Researcher: The target is a nucleotidyltransferase domain-containing protein from Pseudomonadota.

Target sequence: MIAEGQAIGEYLEHAAALQKSVSAKLRAGPPTLTQAEMDALRYEITDAVDDLRGERSAPELLAIGAMLYPRLAELALRGRGRWSGVGKWTPRLLAEEDHTLGDRFDTAFRALFAASQPGPVIALAESELTPHGGRLFEGDRRTAPPDWRA

Starting minibinder: SFFLDKDGNPHVIVRVVLNDNGRIIIIVIEIKITDDGKAEVVSVTDDDGDPVDPFLEDEITELAEEIFNS

Here is the predicted structure of the unmutated complex.
């Protein structure tokens, strides 16, 4: 590393400002999901859960579960005001938020992936949807209820 | 930290370490200063070089380019 005092000095103030801004953003947590964003996530999770209830082969359960795992974890973390993650960070963030939550995700998705048993994942998804209004059926649950009827 | 790439362009490495209630989150931001003096974000990763939340990555990229190009 060339230690040019002038070039390095000019960027040190910018680096410190960036560290401060990013730290503040991390501490604040993500923006609250809008109703539309929450409803889209609830719909995706509801749809995947309905697919798990059908008569499915083991490869189909694997495909459905692989799509569901990150979306359900996103609901769980964002619903608690926490940043979500990708890959290896997903189970880490779940466990750090609540060890019981992390254990339930691990147990449920192992039952699905290793034993083709979707029941625990279905129960977990329904439990995580409940604080946000539960399952979201197609389409017409994405809009605010009409309130202009007298 | 800093280094020069093979073309002589500076790279600034900014590490952000947050300990939030026993959660340790590390973000590593690499910023290249191009020949014309503009800052470009090369990557936003964890300490292993792996992806972070894409929404967070976008937010950090915007902040970094705003600050370094001001």
């Amino acid at each position: 590393m060339i230690a040019e005092g002038q070039a390095i000095g000019e960027y040190l103030e910018h680096a410190a400002a960036l560290q401060k801004s990013v730290s503040a953003k991390l501490r604040a947590g993500p923006p609250t999901l809008t109703q539309a964003e929450m409803d889209a996530l609830r719909y995706e999770i509801t749809d995947a859960v309905d697919d798990l209830r059908g008569e499915r082969s083991a490869p189909e359960l694997l495909a459905i579960g692989a799509m569901l795992y990150p979306r359900l974890a996103e609901l769980a973390l964002r619903g608690r005001g926490r940043w979500s993650g990708v890959g290896k960070w997903t189970p880490r963030l779940l466990a750090e938020e609540d060890h019981t939550l992390g254990d339930r995700f691990d147990t449920a998705f192992r039952a699905l992936f290793a034993a083709s048993q979707p029941g625990p994942v279905i129960a977990l998804a329904e439990s995580e949807l409940t604080p946000h209004g539960g399952r979201l059926f197609e389409g017409d649950r994405r809009t605010a209820p009409p309130d202009w009827r007298a | 930290s800093f280094f020069l790439d093979k073309d002589g362009n500076p790279h600034v490495i900014v590490r952000v370490v947050l300990n939030d209630n026993g959660r340790i989150i590390i973000i590593v931001i690499e910023i290249k200063i191009t020949d014309d003096g503009k800052a470009e974000v090369v990557s936003v990763t964890d300490d292993d070089g792996d992806p972070v939340d894409p929404f967070l990555e976008d937010e950090i990229t915007e902040l970094a380019e705003e600050i370094f190009n001001s």

Modeller: All structures and binding effects here are computed predictions, not measurements.

Researcher: The binder's loop residue Asp53 hydrogen-bonds to and rests against target Ser84. Would Asp53Ala be an upgrade?

Modeller: No, a predicted downgrade, so the starting design remains the reference. Alanine touches target Gly85 instead, and its methyl group cannot supply the hydrogen bond, which probably explains the loss.

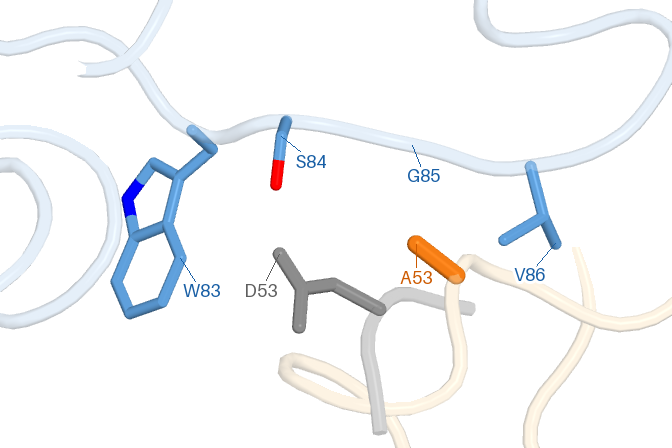
Asp53Ala near target Ser84 and Gly85, with the old side chain gray, the new one orange and target residues blue. In every panel, a dashed line is a polar contact in that particular model; the discussion ignores those that don't recur across predictions.

Researcher: The binder's strand residue Arg23 touches target Glu96, pairs with Glu97 and sits near the like-charged Arg82. Does Arg23Lys improve or worsen binding?

Modeller: Neither; it looks neutral in the prediction, and the reference stands. Lysine keeps only the Glu96 contact, so losing an attraction and a repulsion together may even out.

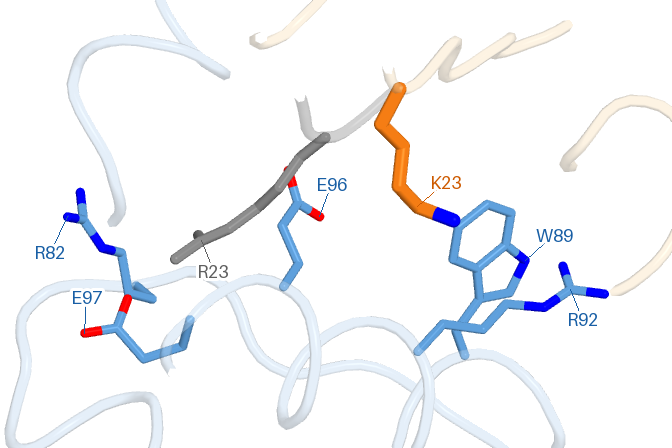
Arg23Lys near target Arg82, Glu96 and Glu97.

Researcher: Phe68, on the binder's helix, lies against target Tyr11, His14, Ala15 and Leu18. Does Phe68Tyr damage the interface?

Modeller: No, predicted binding holds, though the reference is unchanged. Tyrosine hydrogen-bonds to the backbone of Tyr11 and Ala15, perhaps offsetting its lost packing against Ala15 and Leu18.

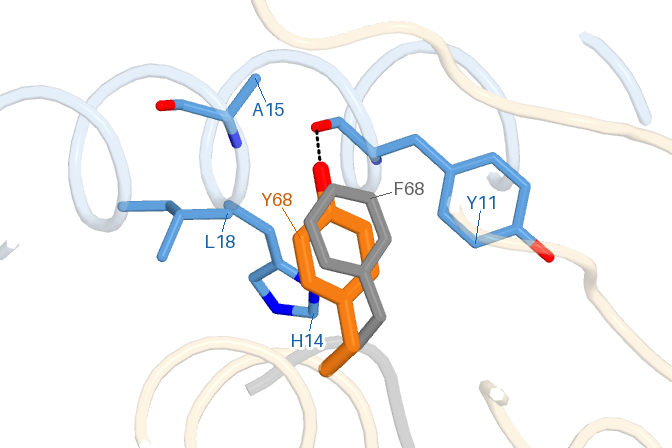
Phe68Tyr near target Tyr11, His14, Ala15 and Leu18.

Researcher: The binder's helical Leu56 contacts target Leu26 and Trp83. Suppose someone swapped in Leu56Ser. Is that an upgrade?

Modeller: No, a large predicted downgrade, and it is dropped. Serine reaches only Trp83, and is probably too small and polar for this hydrophobic patch.

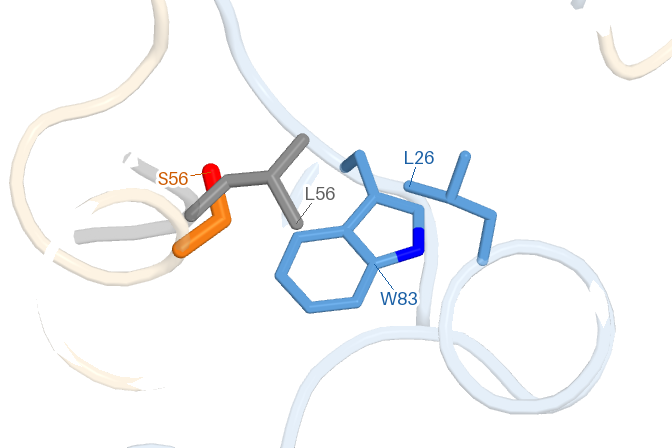
Leu56Ser near target Leu26 and Trp83.

Researcher: Phe2, on the binder's first strand, meets target Ile8, Tyr11 and Leu12. Does Phe2Tyr help or hurt?

Modeller: Neither, by prediction, so phenylalanine stays. Tyrosine makes no lasting target contact, which suggests that this packing contributes little.

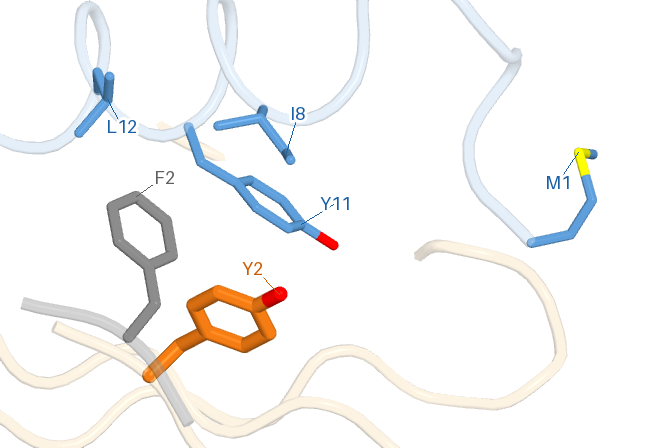
Phe2Tyr near target Ile8, Tyr11 and Leu12.

Researcher: The binder's strand residue Ile29 touches target Leu18, and its helical Ile60 touches target Val22. Do Ile29Val and Ile60Tyr together damage the interface?

Modeller: Yes, predicted binding suffers badly, and both are discarded. The binder no longer has a reliable modelled placement. Tyrosine may crowd Val22, or valine may leave a gap, but the pair hides which matters.

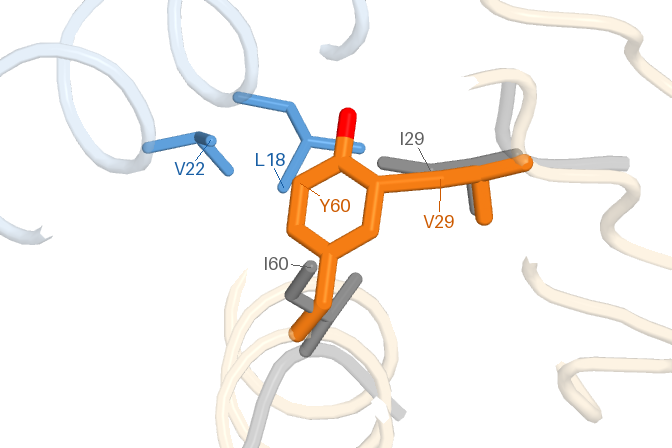
Ile29Val and Ile60Tyr near target Leu18 and Val22.

Researcher: The binder's loop residue Asp46 forms a salt bridge with target Lys88, and both hydrogen-bonds to and leans on Trp89. Would Asp46Phe be an upgrade?

Modeller: No, more of a wash in the model, so aspartate stays. Phenylalanine keeps only the Trp89 packing. However, binder Asp48 gains a hydrogen bond to Trp89 and a salt bridge with target Arg92, which may compensate.

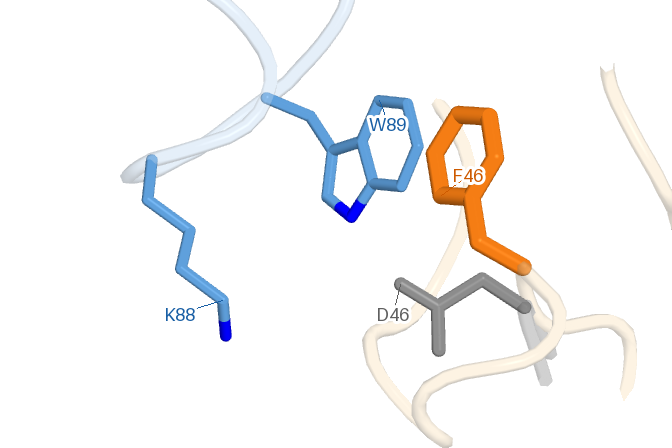
Asp46Phe near target Lys88 and Trp89.

Researcher: Take that same aspartate, with its bonds to target Lys88 and Trp89. Does Asp46Glu improve or worsen binding?

Modeller: It is predicted to worsen it, and is not kept. Glutamate touches Trp89 but makes neither polar bond, and this time binder Asp48 does not step in. The extra length probably misplaces the charge.

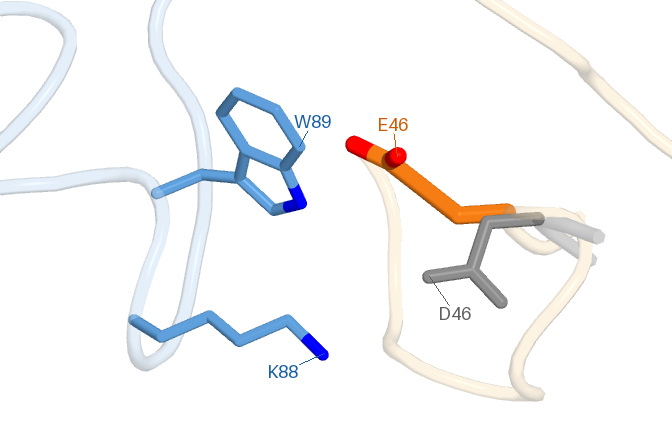
Asp46Glu near target Lys88 and Trp89.

Researcher: The binder's strand residue Leu4 has no regular target contact, while its Leu56 meets target Leu26 and Trp83. Do Leu4Phe and Leu56Phe harm the interface?

Modeller: Yes, modelled binding suffers, so both leucines stay. Phe4 remains out of contact and Phe56 keeps the same partners, so the contacts explain little. Either ring might fit poorly.

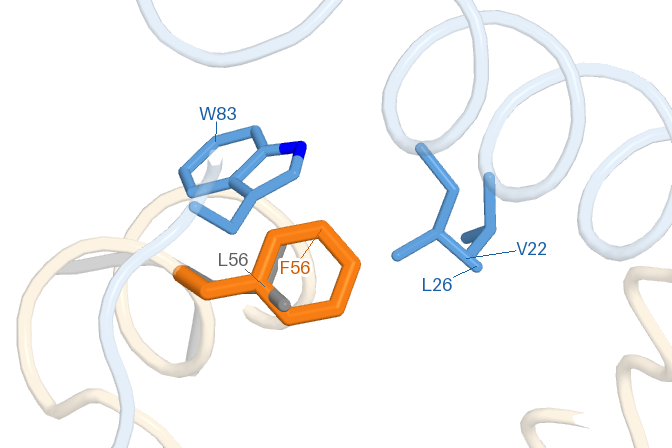
Leu56Phe near target Val22, Leu26 and Trp83.

Researcher: Ala64, on the binder's helix, sits against target Leu18. Is Ala64Asn an upgrade?

Modeller: No, a computed downgrade, and it is dropped. Asparagine hydrogen-bonds to target His14, but this position and binder Val14 and Phe68 all lose touch with Leu18. A larger, polar group seems to disrupt the hydrophobic cluster.

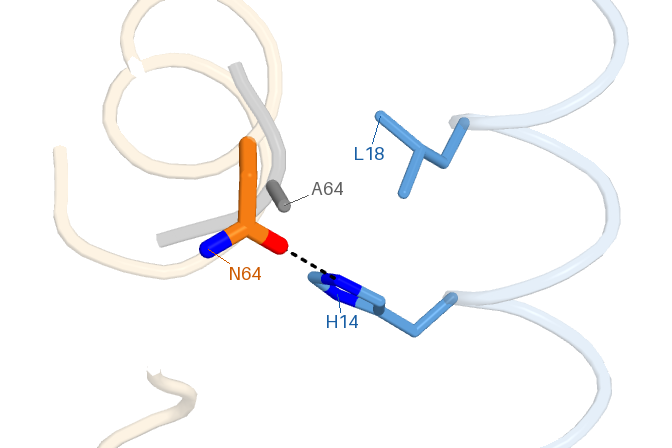
Ala64Asn near target His14 and Leu18.

Researcher: The binder's strand residue Val16 contacts target Gln19, Val22 and Ser23, and its loop residue Asp50 pairs with target Lys88. Do Val16Ile and Asp50Arg improve or worsen binding?

Modeller: They worsen it greatly in the prediction, and neither is kept. No dependable bound arrangement emerges. Arginine could repel Lys88 and isoleucine could crowd the target's helix, but their effects cannot be separated.

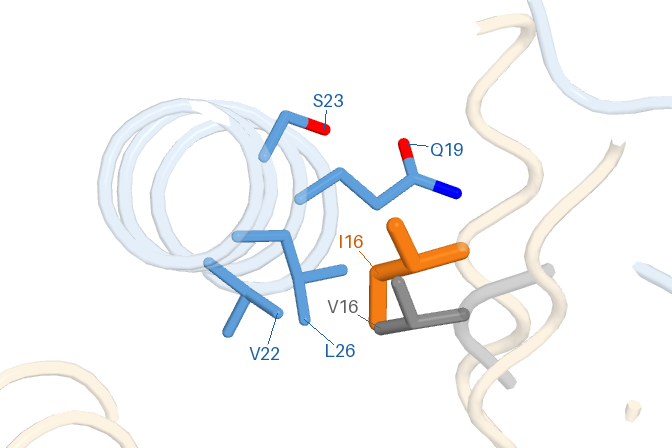
Val16Ile near target Gln19, Val22 and Ser23.

Researcher: The binder's strand residue Asp20 makes no consistent contact with the target. Does Asp20Ser damage the interface?

Modeller: No, it is predicted to benefit binding, and this becomes the reference. Serine hydrogen-bonds to target Glu96, which aspartate's negative charge would tend to repel. Binder Arg23 also shifts toward target Arg92.

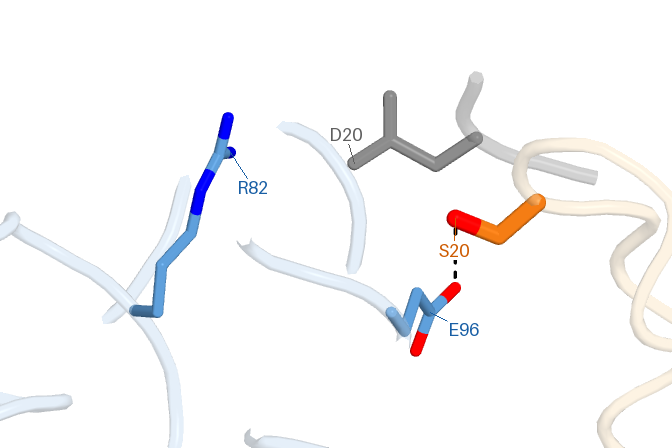
Asp20Ser near target Arg82 and Glu96.

Researcher: The binder's own Leu18, on a strand, touches target Leu26 and Arg27, and its helical Phe55 touches target Pro31 and Trp83. Would Leu18His with Phe55Leu be an upgrade?

Modeller: Yes, a predicted upgrade, and both join Ser20 in the reference. Each new residue keeps its predecessor's partners, so the contacts don't reveal the reason, and neither replacement can take the credit alone.

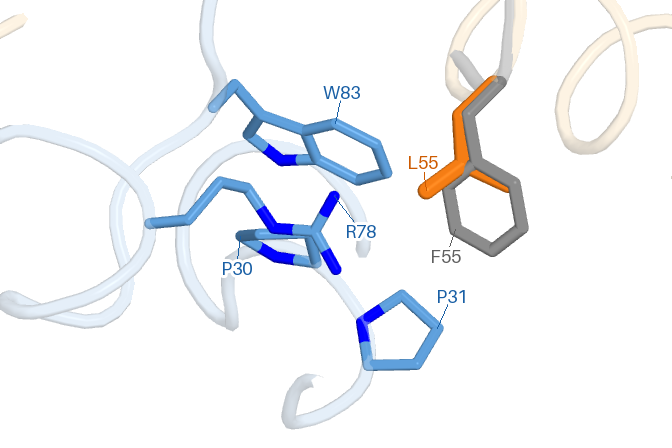
Phe55Leu near target Pro30, Pro31, Arg78 and Trp83.

Researcher: Binder Asp46 still bonds to target Lys88 and Trp89, and binder Phe68 now lies on target His14, Ala15 and Leu18. Do Asp46Ser and Phe68Arg help or hurt?

Modeller: They hurt predicted binding severely, so the reference stands. Serine holds Trp89 but loses Lys88. Arginine pairs with target Glu10 and touches Tyr11, abandoning the ring's partners. The new salt bridge apparently cannot cover the combined losses.

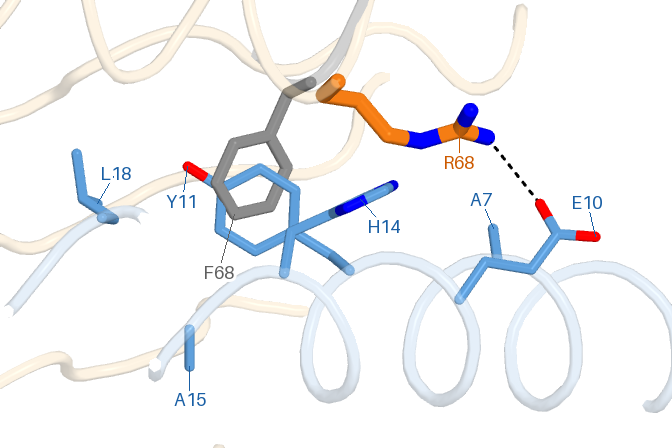
Phe68Arg near target Glu10, Tyr11, His14, Ala15 and Leu18.

Researcher: Binder Ile29 rests on target Leu18. Does Ile29Leu damage the interface?

Modeller: No, binding is expected to hold, and the reference keeps isoleucine. Leucine makes the same contact, so either shape of this hydrophobic side chain seems acceptable.

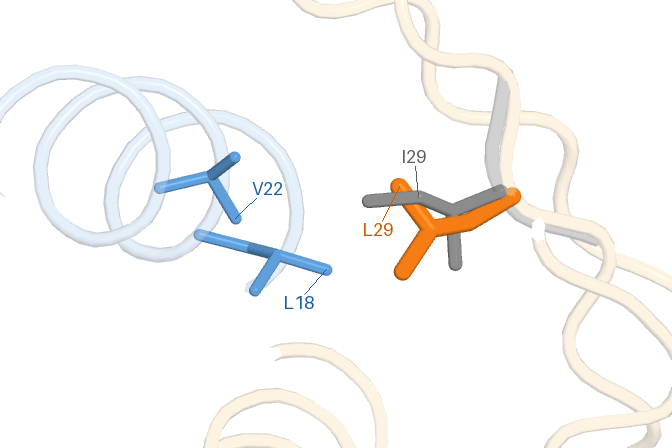
Ile29Leu near target Leu18 and Val22.

Researcher: On the binder's helix, Ile67 meets target His14, Ala17 and Leu18, while Phe68 meets His14, Ala15 and Leu18. Are Ile67Leu and Phe68Leu an upgrade?

Modeller: No, a modelled downgrade, and both are dropped. Leu67 loses His14, while Leu68 keeps only His14. Together they probably cover the target's helix less well, despite remaining hydrophobic.

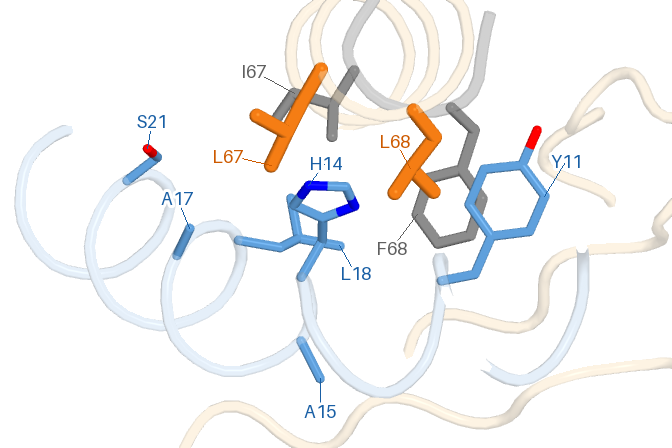
Ile67Leu and Phe68Leu near target His14, Ala15, Ala17 and Leu18.

Researcher: Binder Asp46 bonds to target Lys88 and Trp89, and binder Leu55 touches target Pro31 and Trp83. Do Asp46Gln and Leu55Phe improve or worsen binding?

Modeller: They worsen it sharply in the prediction, so the reference stands. Glutamine touches Trp89 without either polar bond, much as glutamate does. Phenylalanine keeps leucine's partners. The lost bonds are a plausible cause, though the restored ring may contribute.

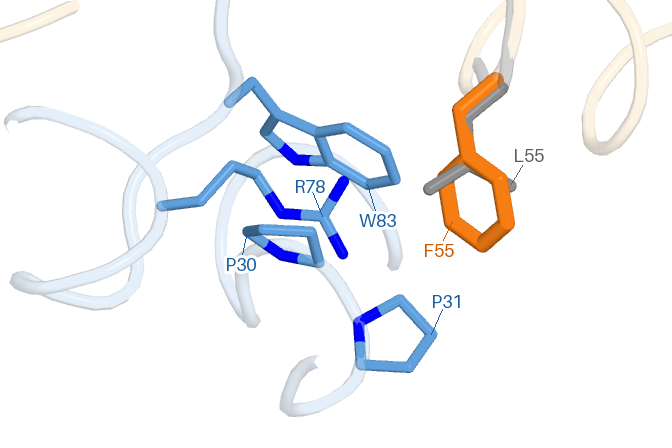
Leu55Phe near target Pro30, Pro31, Arg78 and Trp83.

Researcher: Binder Arg23 now pairs with target Glu96 and presses against the like-charged Arg92. Does Arg23Leu damage the interface?

Modeller: No, predicted binding benefits, and this becomes the reference. Leucine nestles against target Trp89, Arg92 and Glu96, while binder Asn21 gains a hydrogen bond to Glu96. Hydrophobic packing without charge repulsion probably outweighs the lost salt bridge. Lysine, neutral in the earlier round, keeps the charge and lacks that Trp89 packing.

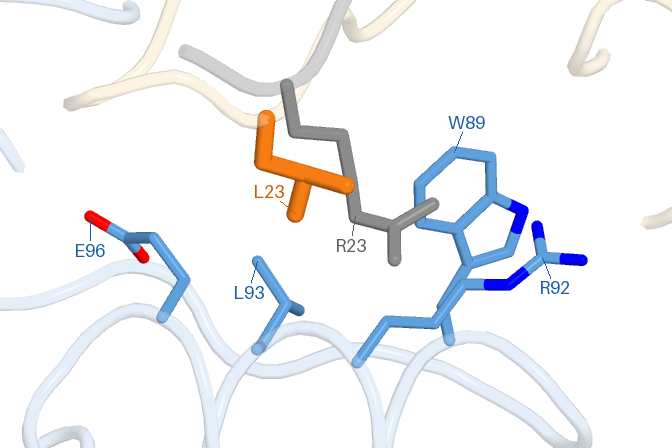
Arg23Leu near target Trp89, Arg92, Leu93 and Glu96.

Researcher: Which design is best overall?

Modeller: This latest reference, carrying Leu18His, Asp20Ser, Arg23Leu and Phe55Leu. It is predicted to bind far better than the start, with a confidently modelled interface.

Final sequence: SFFLDKDGNPHVIVRVVHNSNGLIIIIVIEIKITDDGKAEVVSVTDDDGDPVDPLLEDEITELAEEIFNS

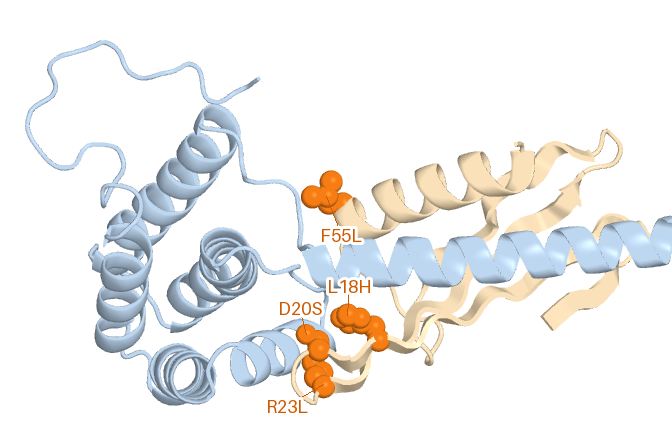
The final complex, with the target pale blue, the binder pale orange and side chains that differ from the start as orange spheres.

Researcher: What does this target want from a binder?

Modeller: The predictions favor close hydrophobic packing along the target's helix from Tyr11 to Leu26. On the binder, that means valines at 14 and 16, isoleucine or leucine at 29, isoleucines at 60 and 67, a small residue at 64 and an aromatic ring at 68. Leu56 spans target Leu26 and Trp83, and binder His18 and Leu55 are favored as a pair.

The binder's loop is best left acidic, with aspartates 46, 48 and 50 facing target Lys88 and Asp53 bonding to target Ser84. Near target Trp89, Arg92 and Glu96, the predictions prefer uncharged binder residues: serine at 20 for hydrogen bonding and leucine at 23 for packing.

They disfavor polar residues at binder positions 56 and 64, a longer acid at 46, and like charges facing each other. They also argue against giving up hydrophobic packing around target Leu18 and Leu26 for a single new polar bond.